The surface of the Pseudomonas Immunity protein 50 that this nanobody came to cover was made up of several strand segments and the loops around them. It offered a mixture of aromatic and aliphatic side chains, prolines, and polar and charged groups.

Target sequence: MKYWNELDGSTLLNKIFSKPIKIGKIALFSLRIENDQPSINLGFDIPEFPDILPEKWKNKGYNTCRIGITCNEISNLKIHNLPTHEIFALEIKNENTHFKLEAKSKSAIMTFSAKFVSLNGPSVYINGPDDYYF

Starting nanobody: QVQLVESGGGLVQAGGSLRLSCAASGSTDDIIQMGWYRQAPGKQRELVAAIPNGGVTNYGDFVKGRFTISRGNAKNTVYLQMNSLSVEDTAVYYCAAVEFASARRNRVYWGQGTQVTVSS

Folding the sequences together gives this model.
């Protein structure tokens, strides 16, 4: 799987980006594991920013795009190190009956299989300047 | 760290033109967007123009058609060509650079600003 646009739930992504967006670098900020469903939800920023802006997003100073994935019927979860403050390279392989996911950083790796993967978002926000957070 | 140096501001008559420049230096490998913002006295800072590394520009609604953002030959230089200036364009103009980093950190770098004053 090469593009975020290939995931279920990518309708809005397709409207706000003029080109397909490659799966790659993510700035992970949320990992939620529901062990008894079983499911994993990932929330992250991507380096790309929409080039077909909805009117309500124009002229607001937004500078960062975030998306997420909901992964259902997960199995074979392995986590080496807890990911904090690191950029991950995400890969998603479609193996016909399921997906294999790998998120890898300098010091961490997370792998699992999922039967269903869907895209959440996108949304945009201001990653504010340092002077707003004295 | 990233340092931004703006130039090209000044005084211009209404209907005139100015070209602003910004050069980024330092640890620039993870910059994913550069742009221009402005702030008039008593007003909030607002987007003028932004250019992501993907090359697709966006503009604040009020400046579309009059201003053009572009990259220089050096990847870490951006320009703002401002045409048909009016008194309402008087503000401090800031260069900004966005670094791709952990979501918990603000990685927006700002220049010190350059004054643009439009007289009638």
């Amino acid at each position: 799987m090469k593009y975020w646009n290939e995931l279920d739930g990518s309708t809005l992504l397709n409207k706000i980006f003029s080109k397909p967006i490659k799966i790659g670098k993510i700035a992970l900020f949320s990992l939620r594991i529901e062990n008894d469903q079983p499911s994993i939800n990932l929330g992250f920023d991507i380096p790309e920013f929409p080039d077909i802006l909805p009117e309500k997003w124009k002229n607001k100073g937004y500078n960062t795009c975030r998306i997420g994935i909901t992964c259902n019927e997960i199995s074979n979860l392995k986590i080496h190190n807890l990911p904090t403050h690191e950029i991950f390279a995400l890969e998603i392989k479609n193996e016909n009956t399921h997906f294999k996911l790998e998120a890898k950083s300098k010091s961490a790796i997370m792998t699992f299989s999922a039967k269903f993967v869907s895209l959440n978002g996108p949304s945009v926000y201001i990653n504010g300047p340092d002077d707003y957070y004295f | 760290q990233v340092q931004l140096v703006e130039s090209g501001g000044g005084l211009v008559q209404a209907g005139g033109s100015l070209r602003l420049s910004c050069a980024a230096s330092g640890s620039t490998d993870d910059i994913i967007q550069m742009g221009w913002y402005r702030q008039a006295p008593g007003k909030q800072r607002e987007l003028v123009a932004a250019i992501p590394n993907g090359g697709v520009t966006n503009y604040g609604d009020f400046v579309k058609g009059r201003f053009t953002i572009s990259r220089g030959n050096a990847k870490n230089t951006v320009y703002l060509q401002m045409n048909s200036l009016s008194v309402e364009d008087t503000a401090v103009y800031y260069c900004a650079a966005v670094e791709f980093a952990s979501a918990r950190r603000n990685r927006v770098y700002w220049g010190q600003g350059t004054q643009v004053t439009v007289s009638s």

Residues are numbered sequentially along each chain, not by an antibody scheme. All structures and effects on binding described here were estimated by computation, and only experiments could confirm them.

The starting nanobody could not be placed reliably on the target. It served as the first working design, meaning the best so far and the one on which each new substitution was made.

D29E, in CDR1, ranked about level with the working design and was not kept. Glutamate preserved the negative charge and extended it by one methylene group, a small chemical change that left the binding orientation uncertain.

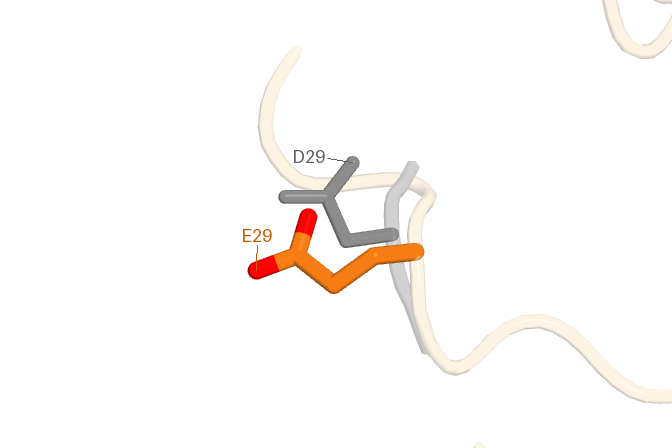
The D29E substitution, with the old side chain in gray and the new in orange; target residues, blue in these close-ups, were too distant to be drawn here. These views use one predicted model apiece and draw its polar contacts as dashes; the description keeps to bonds found in a majority of the models.

V98E+V108L, both in CDR3, scored below the working design. One valine became an acid and the other a longer hydrophobic residue. With no dependable model of the complex before or after, the loss could not be traced to a contact, nor assigned to either substitution alone.

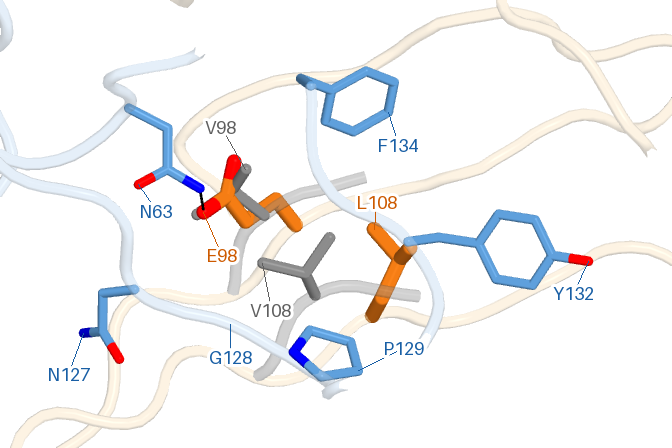
V98E+V108L, shown with target residues N63, N127, G128, P129, Y132 and F134.

F100Y was predicted to be damaging. It added only a hydroxyl to an aromatic ring in CDR3. Such a group can be costly if buried without a hydrogen-bond partner, although the placement was too uncertain to show whether that happened here.

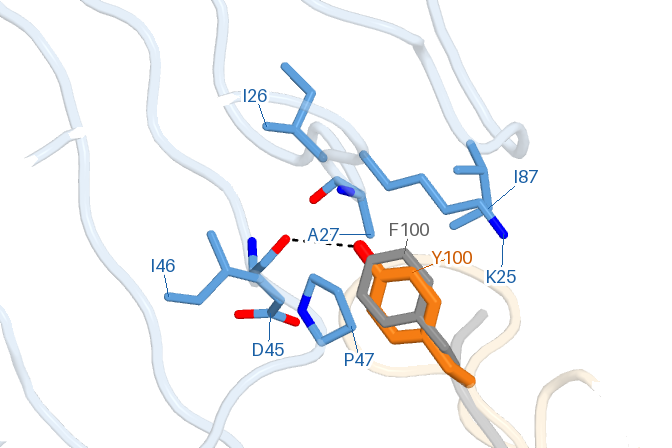
F100Y, with target residues K25, I26, A27, D45, I46, P47 and I87.

The next design, S102R+R104G, ranked lower. In effect it moved an arginine two places along CDR3 and left a flexible glycine behind. Net charge was unchanged, so bulk, charge position or loop flexibility may have mattered, but there were no reliable contacts to decide among them.

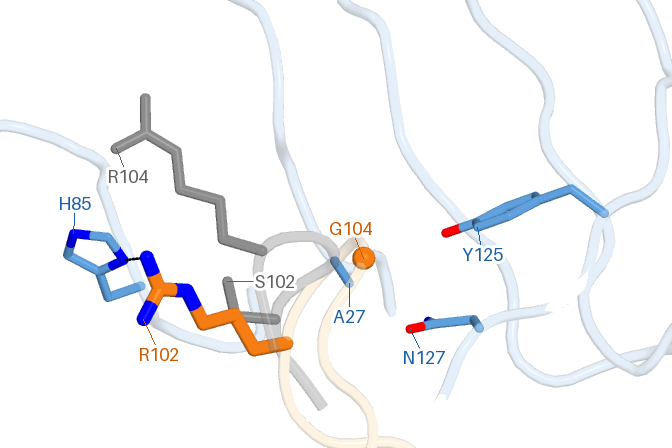
S102R+R104G, with A27, H85, Y125 and N127 of the target.

In CDR2, V56K scored below the working design. A compact, branched hydrophobic side chain gave way to a long, positively charged one, and the nanobody still had no settled position from which to explain the result.

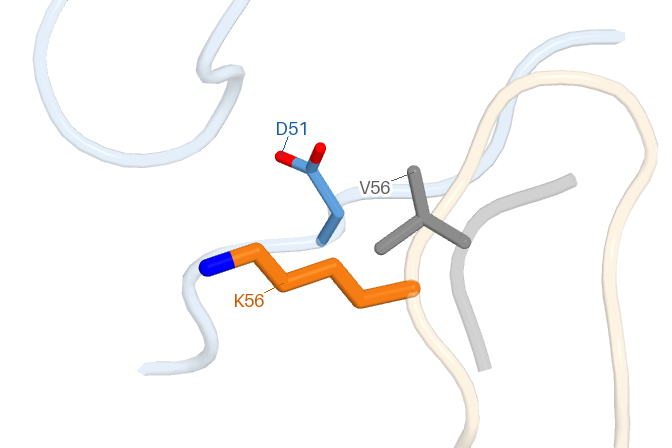
V56K, shown with target residue D51.

S102F ranked lower than the working design. This time the small polar serine in CDR3 was replaced on its own, by a large aromatic ring whose partners on the target could not be established.

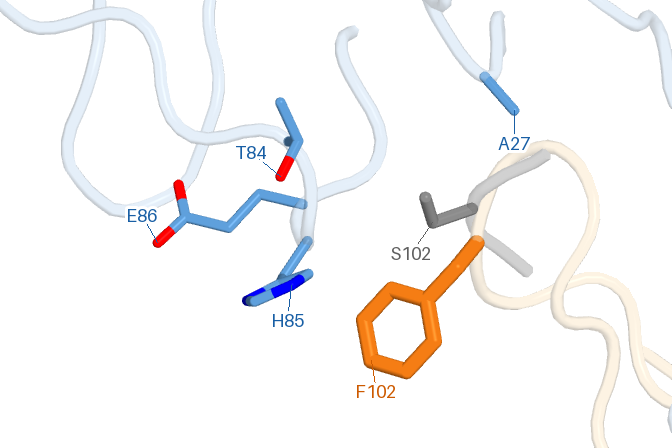
S102F, with target residues A27, T84, H85 and E86.

S102L, an aliphatic replacement at the same position, was also predicted to be damaging. The orientation remained unresolved, but every design with a larger residue here had fallen behind, which suggested a preference for a small side chain.

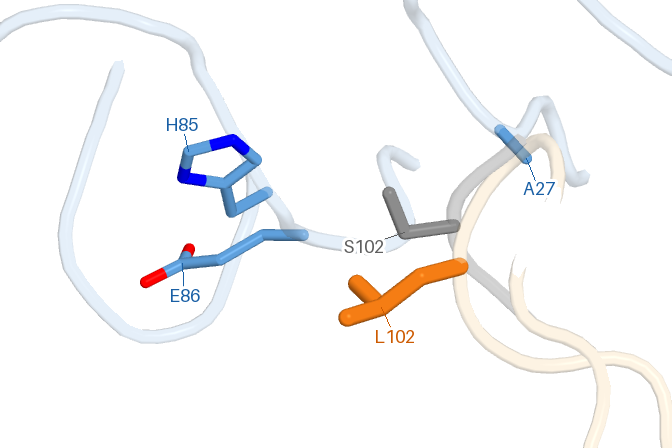
S102L, with A27, H85 and E86 of the target.

F100I+R105H scored below the working design. Within CDR3, it traded a flat ring for a branched aliphatic group, and an arginine for a shorter, mostly neutral histidine. Either change could have been responsible, and the modelled complex was too doubtful to help.

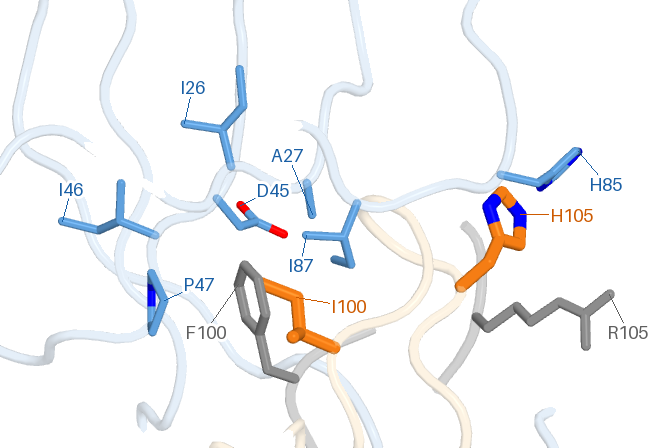
F100I+R105H, with target residues I26, A27, D45, I46, P47, H85 and I87.

N106F ranked lower. It replaced a CDR3 amide, able both to donate and to accept hydrogen bonds, with a bulky nonpolar ring. No trustworthy binding arrangement emerged.

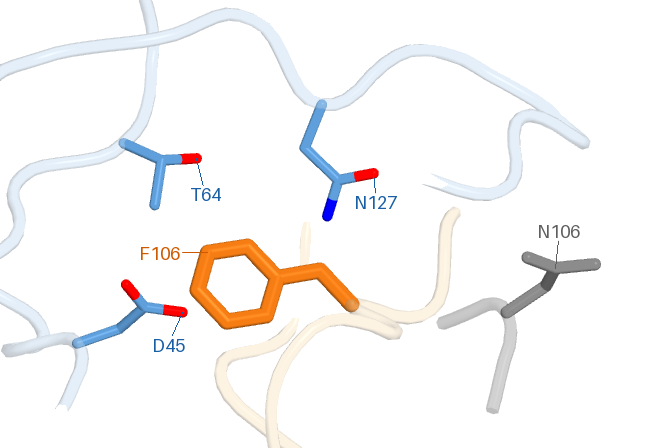
N106F, with the previous binder superimposed on the new pose and target residues D45, T64 and N127 drawn.

N106Y likewise scored below the working design, again without a clear placement. Adding a hydroxyl to the ring did not make up for losing asparagine, so size or hydrogen-bond geometry probably mattered more than polarity alone.

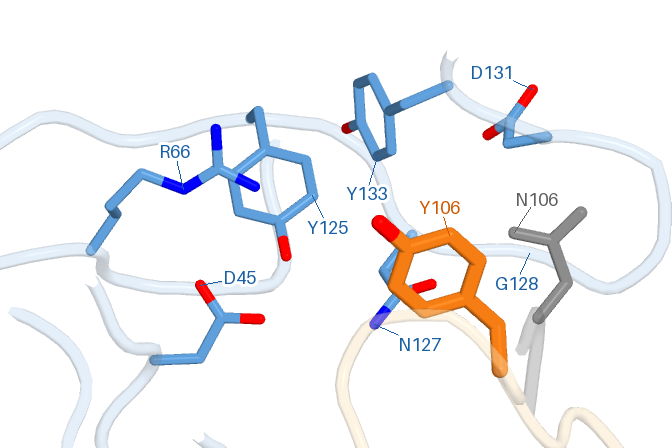
N106Y, with target residues D45, R66, Y125, N127, G128, D131 and Y133.

V108T, near the end of CDR3, was predicted to be damaging. Threonine kept roughly the shape of valine while exchanging a methyl for a hydroxyl, adding polarity but no reach. Its contacts could not be defined, and the starting sequence remained the working design.

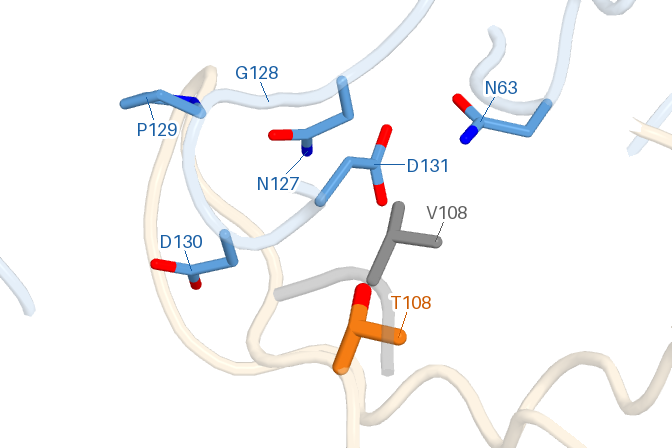
V108T, with target N63 and the segment from N127 to D131.

V108Y ranked higher and became the working design. The nanobody now took up a well-defined position in the model. Its Y108 packed against target G128 and P129 and formed hydrogen bonds to target N63 and the backbone of N127. A glycine-proline stretch offers a good resting surface for an aromatic ring, and tyrosine also carries a polar tip. That combination plausibly explained the gain, since neither valine nor threonine had the ring or the reach, and the leucine tried earlier alongside V98E had neither ring nor hydroxyl.

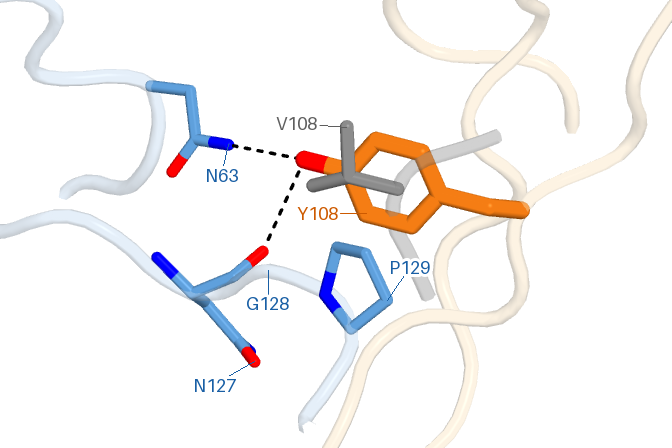
V108Y, with target residues N63, N127, G128 and P129.

A101Y, made in CDR3 with Y108 in place, was predicted to be tolerated, with no real change in rank. The alanine had only grazed target A27 and I87, and the much larger tyrosine merely brushed I87. Elsewhere, binder W110 gained packing against target P129. However, binder R45 lost its packing with target F134, the backbone of binder A103 lost its hydrogen bond to target Y125, and binder R105 lost its salt bridge to target D130. The ring seemed to redistribute contacts without adding much of its own, and it was not carried forward.

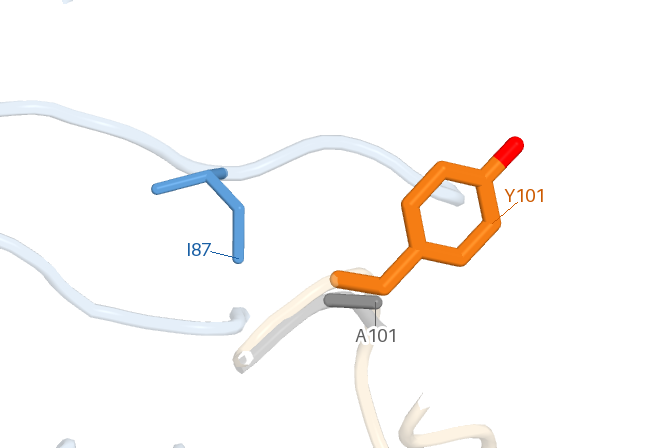
A101Y, shown with target residue I87.

N58L, in CDR2, scored below the working design. The asparagine had formed a hydrogen bond to the backbone of target Y62. Leucine is similar in size, but its side chain cannot make that bond, and with it the nanobody no longer had a reliable placement. This suggested that a polar residue here helped to seat CDR2 against the target loop.

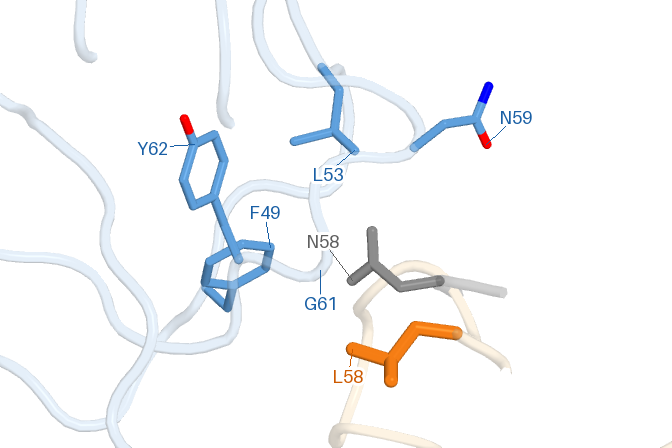
N58L, with target residues F49, L53, N59, G61 and Y62.

N58S+A103N ranked about the same as the working design. In CDR2, serine gave up the bond to the target Y62 backbone and made only glancing contact with target N59 and G61. In CDR3, A103 had packed against target A27 and F29 and bonded through its backbone to Y125, whereas N103 lay against target H85.

Neighbouring residues changed partners too. The backbone of binder Y59 gained a hydrogen bond to target N59, and binder S102 bonded to the backbones of target H85 and E86, while the main-chain hydrogen bond between binder V56 and target P50 disappeared. Gains and losses apparently balanced, and neither substitution was kept.

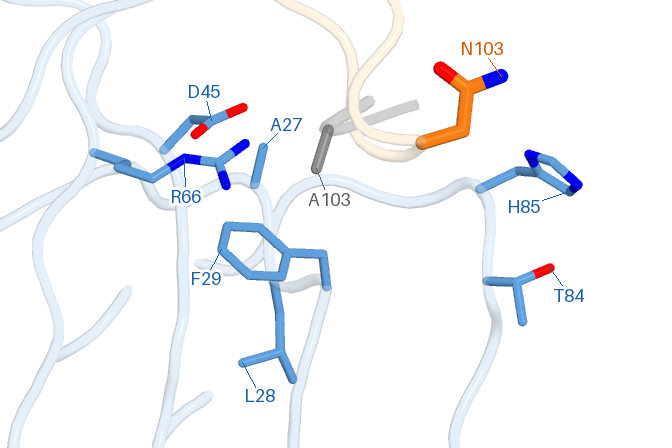
A103N, with target residues A27, L28, F29, D45, R66, T84 and H85.

G54S+V98R scored far above the working design, and both substitutions were carried forward with Y108. In CDR3, V98 had made no persistent contact with the target, but the long arginine reached out to form hydrogen bonds with target T64 and the backbone of N63. Little changed at the CDR2 position, where glycine had lightly touched target F49 and D51 and serine lightly touched F49.

Elsewhere, binder framework residues Y37 and W110 came to rest on target P129, and binder R105 on target H85. Binder A103 lost its contacts with target A27, F29 and Y125, which therefore seemed dispensable. Arginine looked the likelier source of the gain, since it can donate hydrogen bonds to backbone carbonyls as valine and the earlier glutamate could not. Neither substitution was tested alone, however, so the credit belonged to the pair.

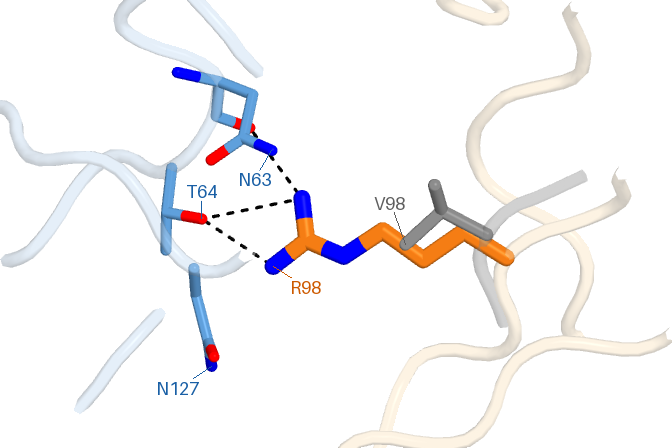
V98R, with N63, T64 and N127 of the target.

P52L, in CDR2, was predicted to be advantageous and was kept. The proline had no stable contact with the target, whereas leucine packed against target F49 and N63. Binder Q33 gained a hydrogen bond to that same N63. Binder V56 also came to pack against F49, giving up its packing with target D51 and its main-chain bond to P50. The likely benefit was a small hydrophobic cluster around the target's phenylalanine, though release of proline's backbone constraint may have contributed.

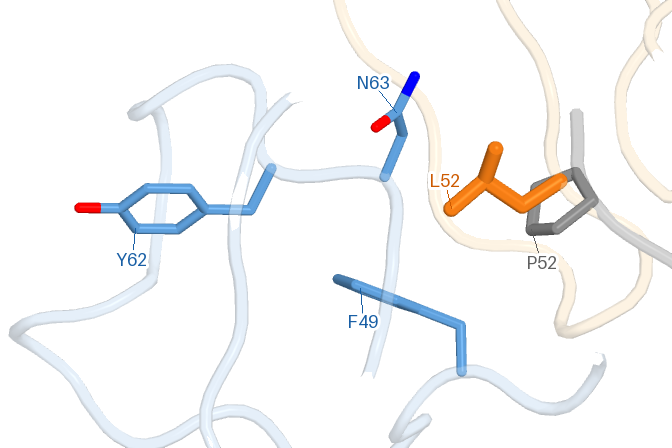
P52L, with target residues F49, Y62 and N63.

The best design overall was thus P52L+G54S+V98R+V108Y. It ranked far higher than the starting nanobody, and its interface was predicted with confidence.

Final sequence: QVQLVESGGGLVQAGGSLRLSCAASGSTDDIIQMGWYRQAPGKQRELVAAILNSGVTNYGDFVKGRFTISRGNAKNTVYLQMNSLSVEDTAVYYCAAREFASARRNRYYWGQGTQVTVSS

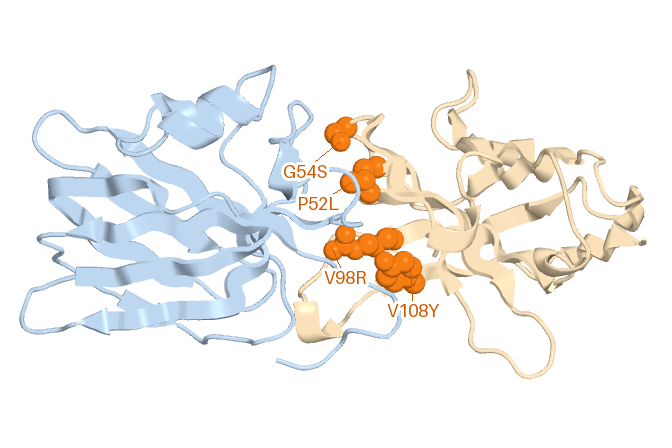
The whole final complex, with the target in pale blue, the binder in pale orange and the side chains that differ from the start as orange spheres.

Taken together, the predictions favored a binder that laid aromatic rings on the target's G128–P129 stretch, supplied hydrogen bonds around target N63 and T64, and covered target F49 with aliphatic side chains. The rings came from tyrosine at binder position 108, supported by framework Y37 and W110 against P129. The hydrogen bonds came from Y108, Q33 and a long donor, arginine, at position 98, which was assessed only together with S54. Leucine at 52 and valine at 56 covered F49, with S54 alongside.

The predictions also favored keeping several original binder residues, and the final model suggested why. F100 sat in a largely hydrophobic patch that included target I26, A27, I46, P47 and I87, a setting suited to an unsubstituted ring. The small S102 fitted against target H85. Short amides met the target's backbone, N58 at Y62 and N106 at G128 and D131. Salt bridges joined binder D30 to target K25 and binder R45 to target D130, although no substitution tested their value.

The changes to avoid in the binder, on these predictions, were tyrosine at 100, bulky hydrophobic residues at 102, aromatic rings at 106, lysine at 56, leucine at 58 and threonine at 108. Added size was favored where the new side chain could reach a matching part of the target while the existing hydrophobic packing and short polar anchors were largely preserved.